Biochemist: How does a small protein grip a site that mixes exposed backbone, oily side chains and charges? The target is a class II aldolase/adducin N-terminal domain-containing protein from Rhodospirillales, and the partner is a 65-residue minibinder.

Target: MKNANAVFHTHMPFASALTRLEDQHIQPIGQTELGTQMRTGYDETYDGPGLDPAEGERLAKICGNNTVLLMANHGALTLGDTVAEAYDRLYYLERVAQVQLYAMWTGRPLRKLPEPIIEKTYKTYGNNKMLYGGRKNAEWHFDALKRILDRKEPDYAH

Starting binder: HRRVYTLRDGGFDLSPETLLRFAGGSEDIVIVLFDGDPMDVLFRNIMEVLRKNPEARKNLSFFER

Predicted structure:
Amino acid sequence: MKNANAVFHTHMPFASALTRLEDQHIQPIGQTELGTQMRTGYDETYDGPGLDPAEGERLAKICGNNTVLLMANHGALTLGDTVAEAYDRLYYLERVAQVQLYAMWTGRPLRKLPEPIIEKTYKTYGNNKMLYGGRKNAEWHFDALKRILDRKEPDYAH
Amino acid sequence: HRRVYTLRDGGFDLSPETLLRFAGGSEDIVIVLFDGDPMDVLFRNIMEVLRKNPEARKNLSFFER
């Protein structure tokens, strides 16, 4: 089981909306979707409020080596070795879910990527920390957001 | 010695104890319970916690270290 230093749990509307579908899976319809999809597990059973710590152990088993978990009828969890990674995964999960739901709203078939392209993309993203989903990319994104916040609200931590 | 830094916004459907078990962590953990406010609001609140708690900064990007 992965030893994480950051955990985010959310009911963000687009990620949550995916969990209301019988097929809640992120579809292979773009590069961003693949980057999130490759790190996502799925809990297919809603067991009510998770106040018993045993629920955490159940979810961890289902999540396996993934760092994103969509939970049926519920919401999402993200994990990270750093806050930046956990946040980045949450950020892109919501954007990916939003795009997919907008595409699905048309009622038309989704244009899925061919399997060879999917496999190539997984290898590229899995092998390079400087690309989408990598630690360095997440840290750069987080630092950029921090600089924006510092300029807009220089007193936010006072 | 283990420290948990939580930011809670409306979520009671997974307890901090549940989230600790999910994470499997043996180090300091930043737990965020977040109902669905905009991501920029979430980011601001995370940064406030991390700036006010310097010992939690080891979980920040390398630019903070």

Structural biologist: The starting binder pairs a strand with a target strand and sets helices on either side. All structures and binding effects here are computed, not measured.

Biochemist: Each variant mutates the baseline, the best binder so far. What about D to E at position 13 with L to F at position 14?

Structural biologist: The modelled interaction is essentially unchanged. E13 loses hydrogen bonds to target H9 and H11 but keeps those to H74 and G50. F14 occupies leucine's pocket and also reaches target L59. The original pair stays.

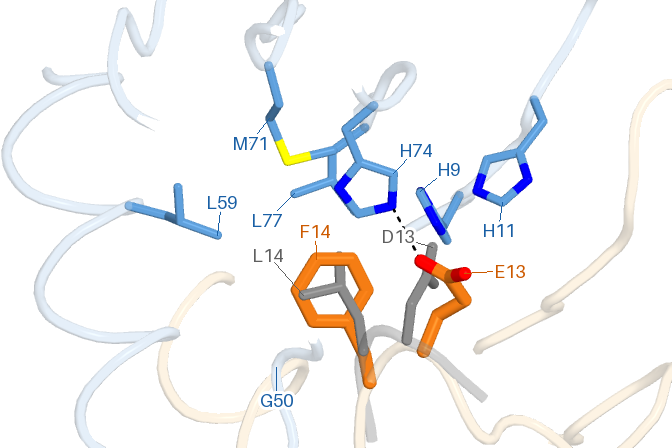
D to E at position 13 and L to F at position 14 near target H9, H11, L59 and H74, with old side chains gray, new ones orange and target residues blue. Only one of the repeated predictions is pictured each time, with dashes for its possible hydrogen bonds; a bond that most other predictions lack is treated as absent in the text.

Biochemist: V to A at position 30, with F to V at position 62?

Structural biologist: Predicted to be harmless, though not adopted. A30 gives up backbone hydrogen bonds to target N5 and V7 and packing against V83, which binder L50 now touches. Loop position 62 trades target E139 for F142.

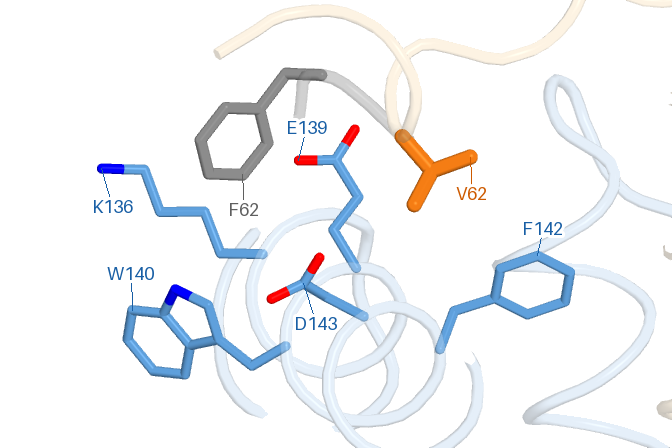
F to V at position 62, near target E139 and F142.

Biochemist: V to L at position 32, and F to N at position 43?

Structural biologist: This variant is predicted to bind far worse, with no reliable placement on the target. In the baseline, V32 pairs with the target strand and touches F8, while F43 nestles among target Y87, F142, L145, K146 and L149. Leucine favors strands less and asparagine is small and polar, so either could be responsible.

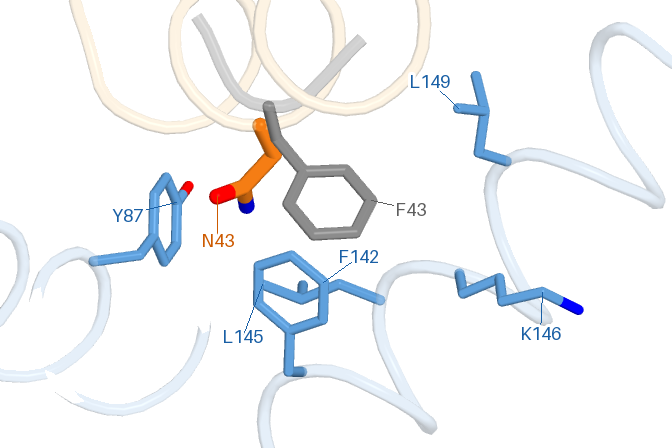
F to N at position 43, overlaid on the earlier pose beside target Y87, F142 and L149.

Biochemist: L to F at position 7, plus P to S at position 38?

Structural biologist: The modelled interface improves, making this the new baseline. Position 7 has no lasting target contact either way, and S38 only grazes target M12. Binder L14 gains target L59 and binder D37 gains P13, so the benefit may be indirect.

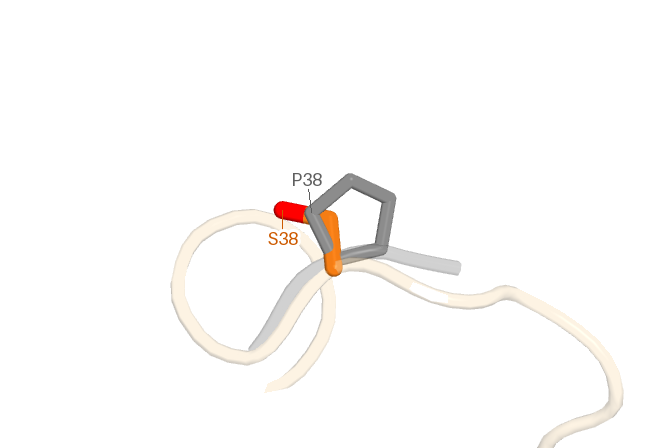
P to S at position 38, with no target residue close enough to draw.

Biochemist: N to D at position 59, and F to S at position 62?

Structural biologist: Predicted binding holds level, so the baseline stands. D59 loses hydrogen bonds to the backbone of target N5 and V83, and S62 gives up packing against E139 and D143. These contacts appear dispensable.

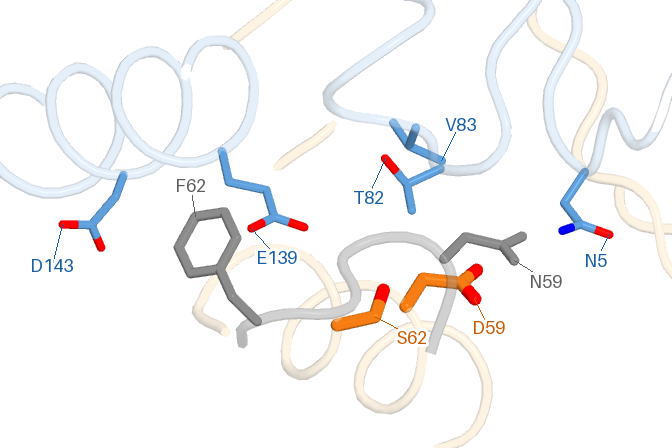
N to D at position 59 and F to S at position 62, near target N5, V83 and E139.

Biochemist: T to S at position 18, with M to Y at position 39?

Structural biologist: The pair is predicted to be harmless but is not kept. S18 preserves the hydroxyl that bonds to the backbone of target G50. Y39 retains target M12 and Y91, exchanging Y87 and L90 for E94.

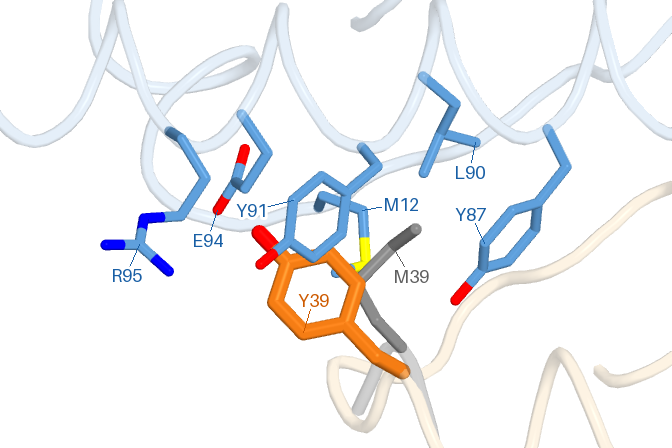
M to Y at position 39, among target M12, Y87, Y91 and E94.

Biochemist: D to H at position 13, and F to K at position 62?

Structural biologist: The modelled interaction stays about as strong, and the baseline remains. H13 keeps hydrogen bonds to target G50 and H74, as glutamate does. K62 replaces aromatic packing with a backbone hydrogen bond to target E139.

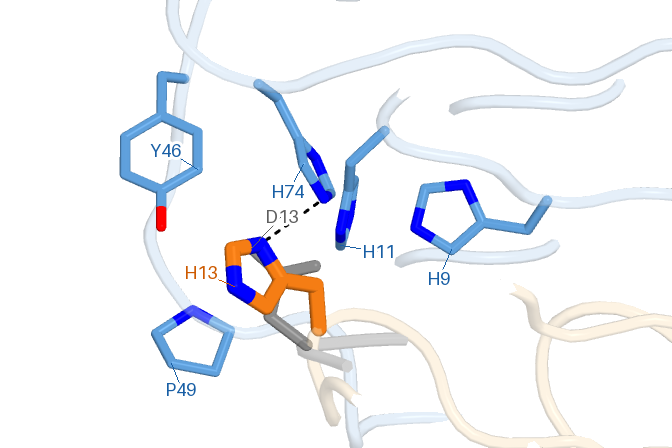
D to H at position 13, near target H9, H11 and H74.

Biochemist: G to A at position 24, with D to L at position 35?

Structural biologist: The modelled interaction gets weaker. A24 merely brushes the target's N-terminal loop. L35 still touches target H11 but cannot make aspartate's hydrogen bond, a plausible cost that this pairing does not isolate.

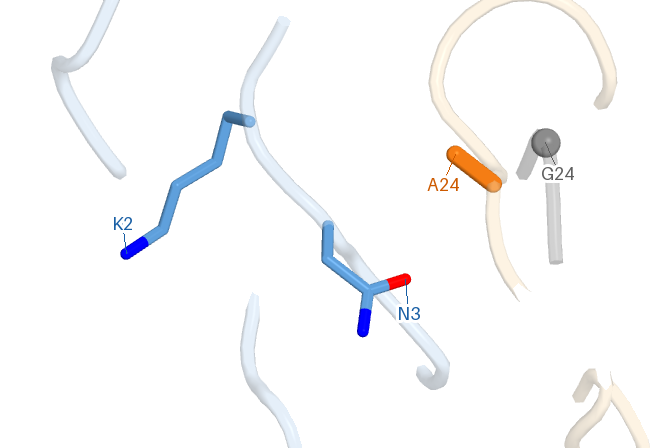
G to A at position 24, beside target K2 and N3.

Biochemist: G to A at position 11, and F to M at position 12?

Structural biologist: Predicted binding hardly moves, and neither is retained. Both loop positions start by skimming target H11. A11 still does, while M12 settles against target H9 and H11 without evident benefit.

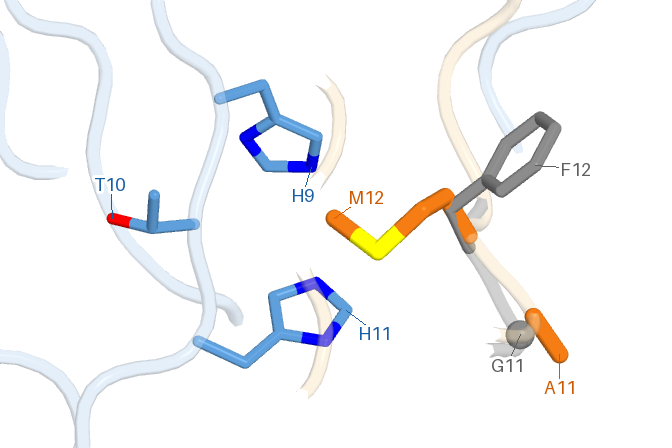
G to A at position 11 and F to M at position 12, beside target H9 and H11.

Biochemist: I to V at position 31, with V to N at position 32?

Structural biologist: The modelled interface deteriorates. V31 picks up backbone pairing with target V7 and contact with F8, but N32 loses valine's backbone bonds to V7 and H9. Asparagine, like leucine, lacks the beta branching that favors strands, which may explain both setbacks involving position 32.

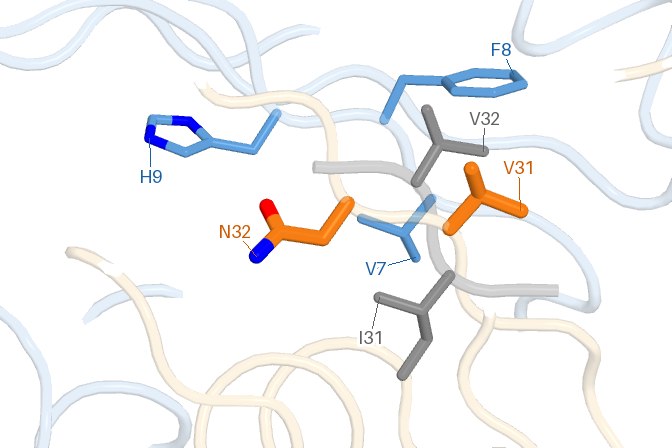
I to V at position 31 and V to N at position 32, along target V7, F8 and H9.

Biochemist: G to P at position 24, and E to A at position 48?

Structural biologist: This variant is predicted to bind better and becomes the baseline. P24 rests against target N3, which glycine only grazes, and binder S26 gains hydrogen bonds to N3 and the A4 backbone. Proline may stiffen the loop usefully. Position 48 remains marginal to target Y156 and A157, but its mutation could contribute too.

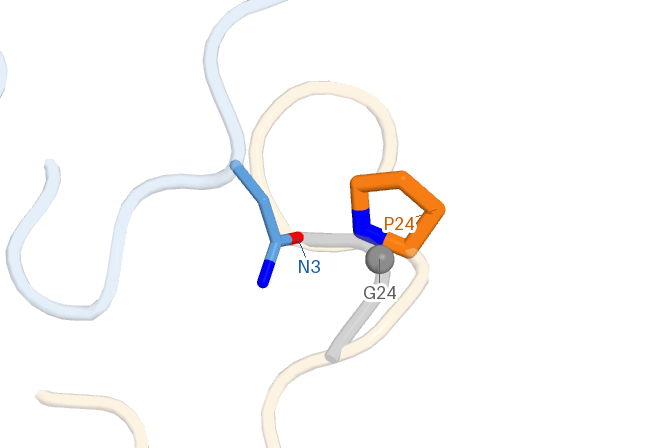
G to P at position 24, beside target N3.

Biochemist: I to Q at position 29, with L to W at position 42?

Structural biologist: The modelled interaction gets much weaker. Q29 gains a hydrogen bond to the backbone of target A4, and W42 leaves Y87 for F8, T10, M12 and L90. The bulky ring may distort the fit, since binder L14, L19 and S26 lose contacts elsewhere.

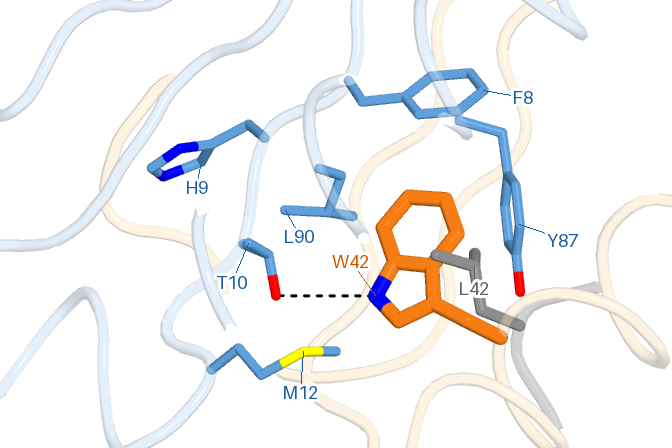
L to W at position 42, among target F8, T10, M12, Y87 and L90.

Biochemist: F to A at position 12, and T to V at position 18?

Structural biologist: They are predicted to be harmless, leaving the baseline in place. Position 12 hardly engages the target either way. V18 cannot hydrogen-bond to target G50 but adds packing against L51, perhaps compensating.

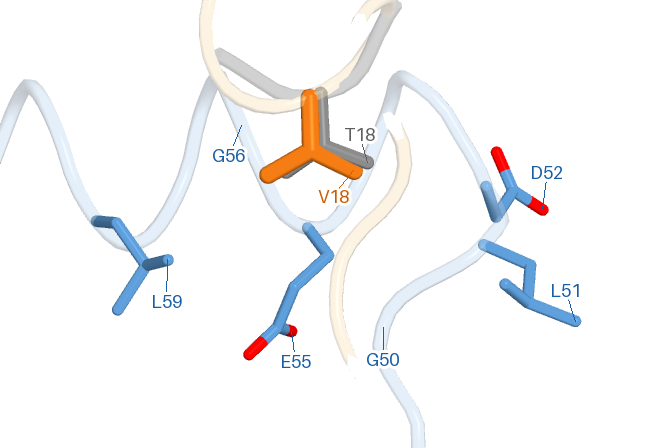
T to V at position 18, near target G50, L51, E55 and G56.

Biochemist: S to H at position 15, with L to M at position 50?

Structural biologist: Together they are predicted to be harmful. H15 gains a backbone bond to target G50 and packing against L51, but M50 loses leucine's hold on target V83 and F142. That loss may outweigh the gain.

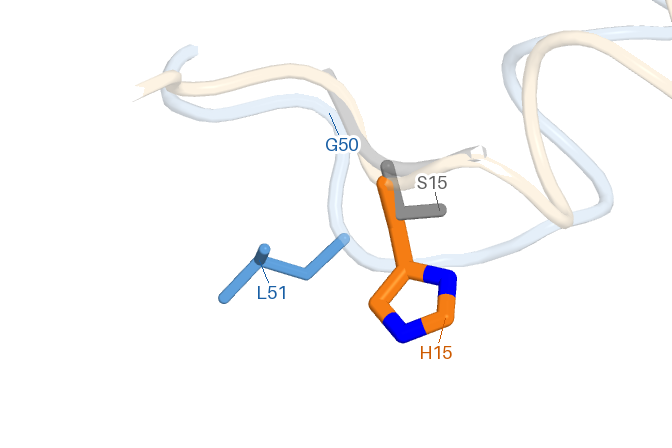
S to H at position 15, beside target G50 and L51.

Biochemist: I to L at position 46, and M to D at position 47?

Structural biologist: The variant is predicted to bind worse. L46 keeps target F8. D47 forms a salt bridge with target K146 but abandons methionine's contacts with F142, L149 and Y156, probably a poor trade on such an oily surface.

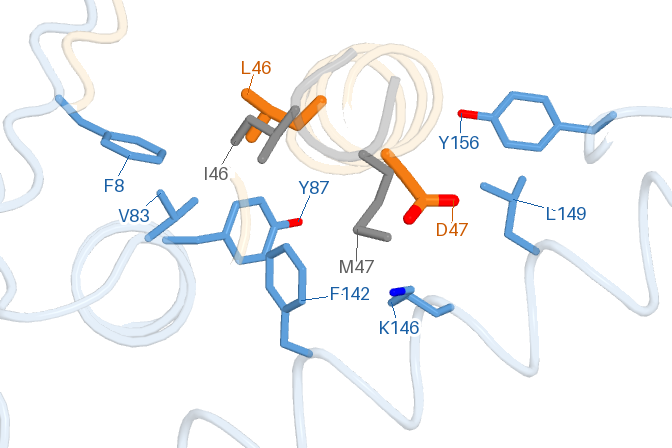
I to L at position 46 and M to D at position 47, near target F8, F142, K146 and L149.

Biochemist: D to F at position 28, with L to Q at position 50?

Structural biologist: The modelled interface deteriorates. Position 28 only skims target N5 before and after. Q50, like methionine, lets go of target V83 and F142, suggesting that leucine's shape matters as well as its hydrophobicity.

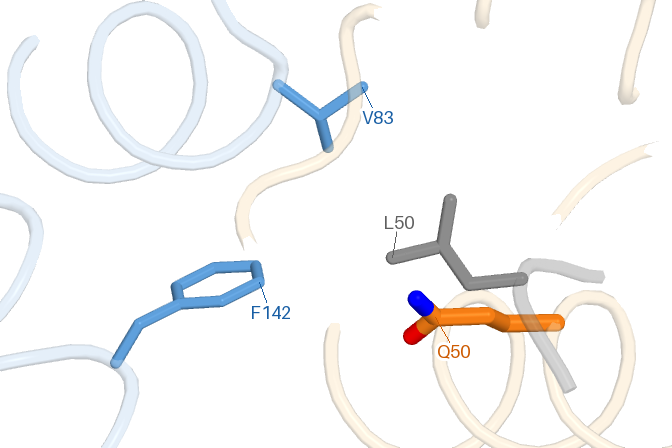
L to Q at position 50, near target V83 and F142.

Biochemist: A to P at position 23, and I to Q at position 46?

Structural biologist: This one is predicted to bind much worse. P23 reaches target M1, while neighboring binder F22 loses its backbone bond to target A4. Q46 shifts from target F8 to F142, bringing a polar amide among aromatics. Either a bent loop or a poorly satisfied amide could explain it.

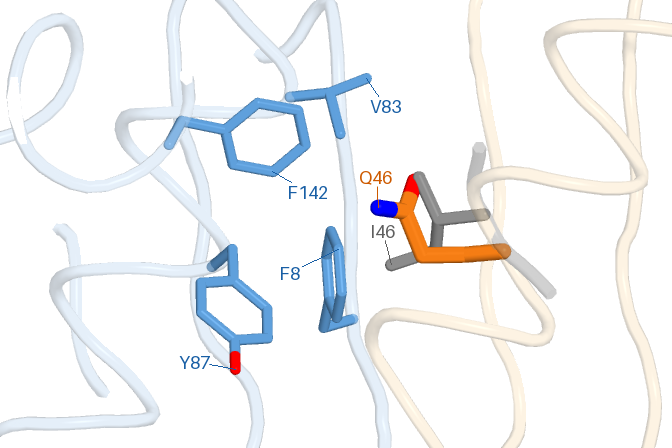
I to Q at position 46, among target F8, V83, Y87 and F142.

Biochemist: S to N at position 15, with D to N at position 37?

Structural biologist: The modelled interaction gets weaker. N15 still grazes target G50 and L51, and N37 still touches P13, so their own contacts don't explain it. Elsewhere, binder L14, L19 and D35 lose packing.

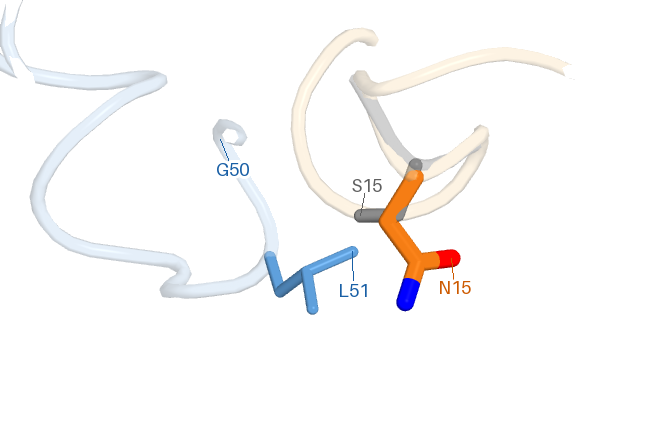
S to N at position 15, beside target G50 and L51.

Biochemist: Which design comes out best?

Structural biologist: The one carrying L to F at position 7, G to P at position 24, P to S at position 38 and E to A at position 48. It is predicted to bind far better than the start, with a confidently modelled interface.

Final binder: HRRVYTFRDGGFDLSPETLLRFAPGSEDIVIVLFDGDSMDVLFRNIMAVLRKNPEARKNLSFFER

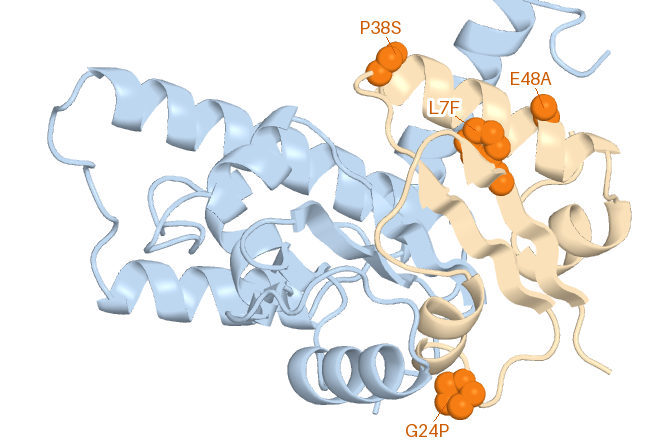
The final complex, with the target pale blue, the binder pale orange and side chains that differ from the start as orange spheres.

Biochemist: So what does this target want?

Structural biologist: The predictions favor a binder strand, through V30, V32 and F34, paired with target N5 to H11, preferably with valine at 32. On one side, hydrophobic binder L14, L19 and F22 cover target V7, H9 and L59. On the other, binder M39, L42, F43, I46, M47 and L50 cover the patch around target F8, Y87, F142 and L149. Polar partners complete the interface: binder R21, R44 and R51 meet target E57, E153 and D150, and binder D35 bonds to H11.

Binder positions 12, 13, 18, 39 and 62 tolerate the substitutions tried. Because mutations come in pairs, individual blame is uncertain, but the predictions favor keeping S15 and L50, and avoiding polar residues at 32, 43, 46 and 47, tryptophan at 42 and proline at 23.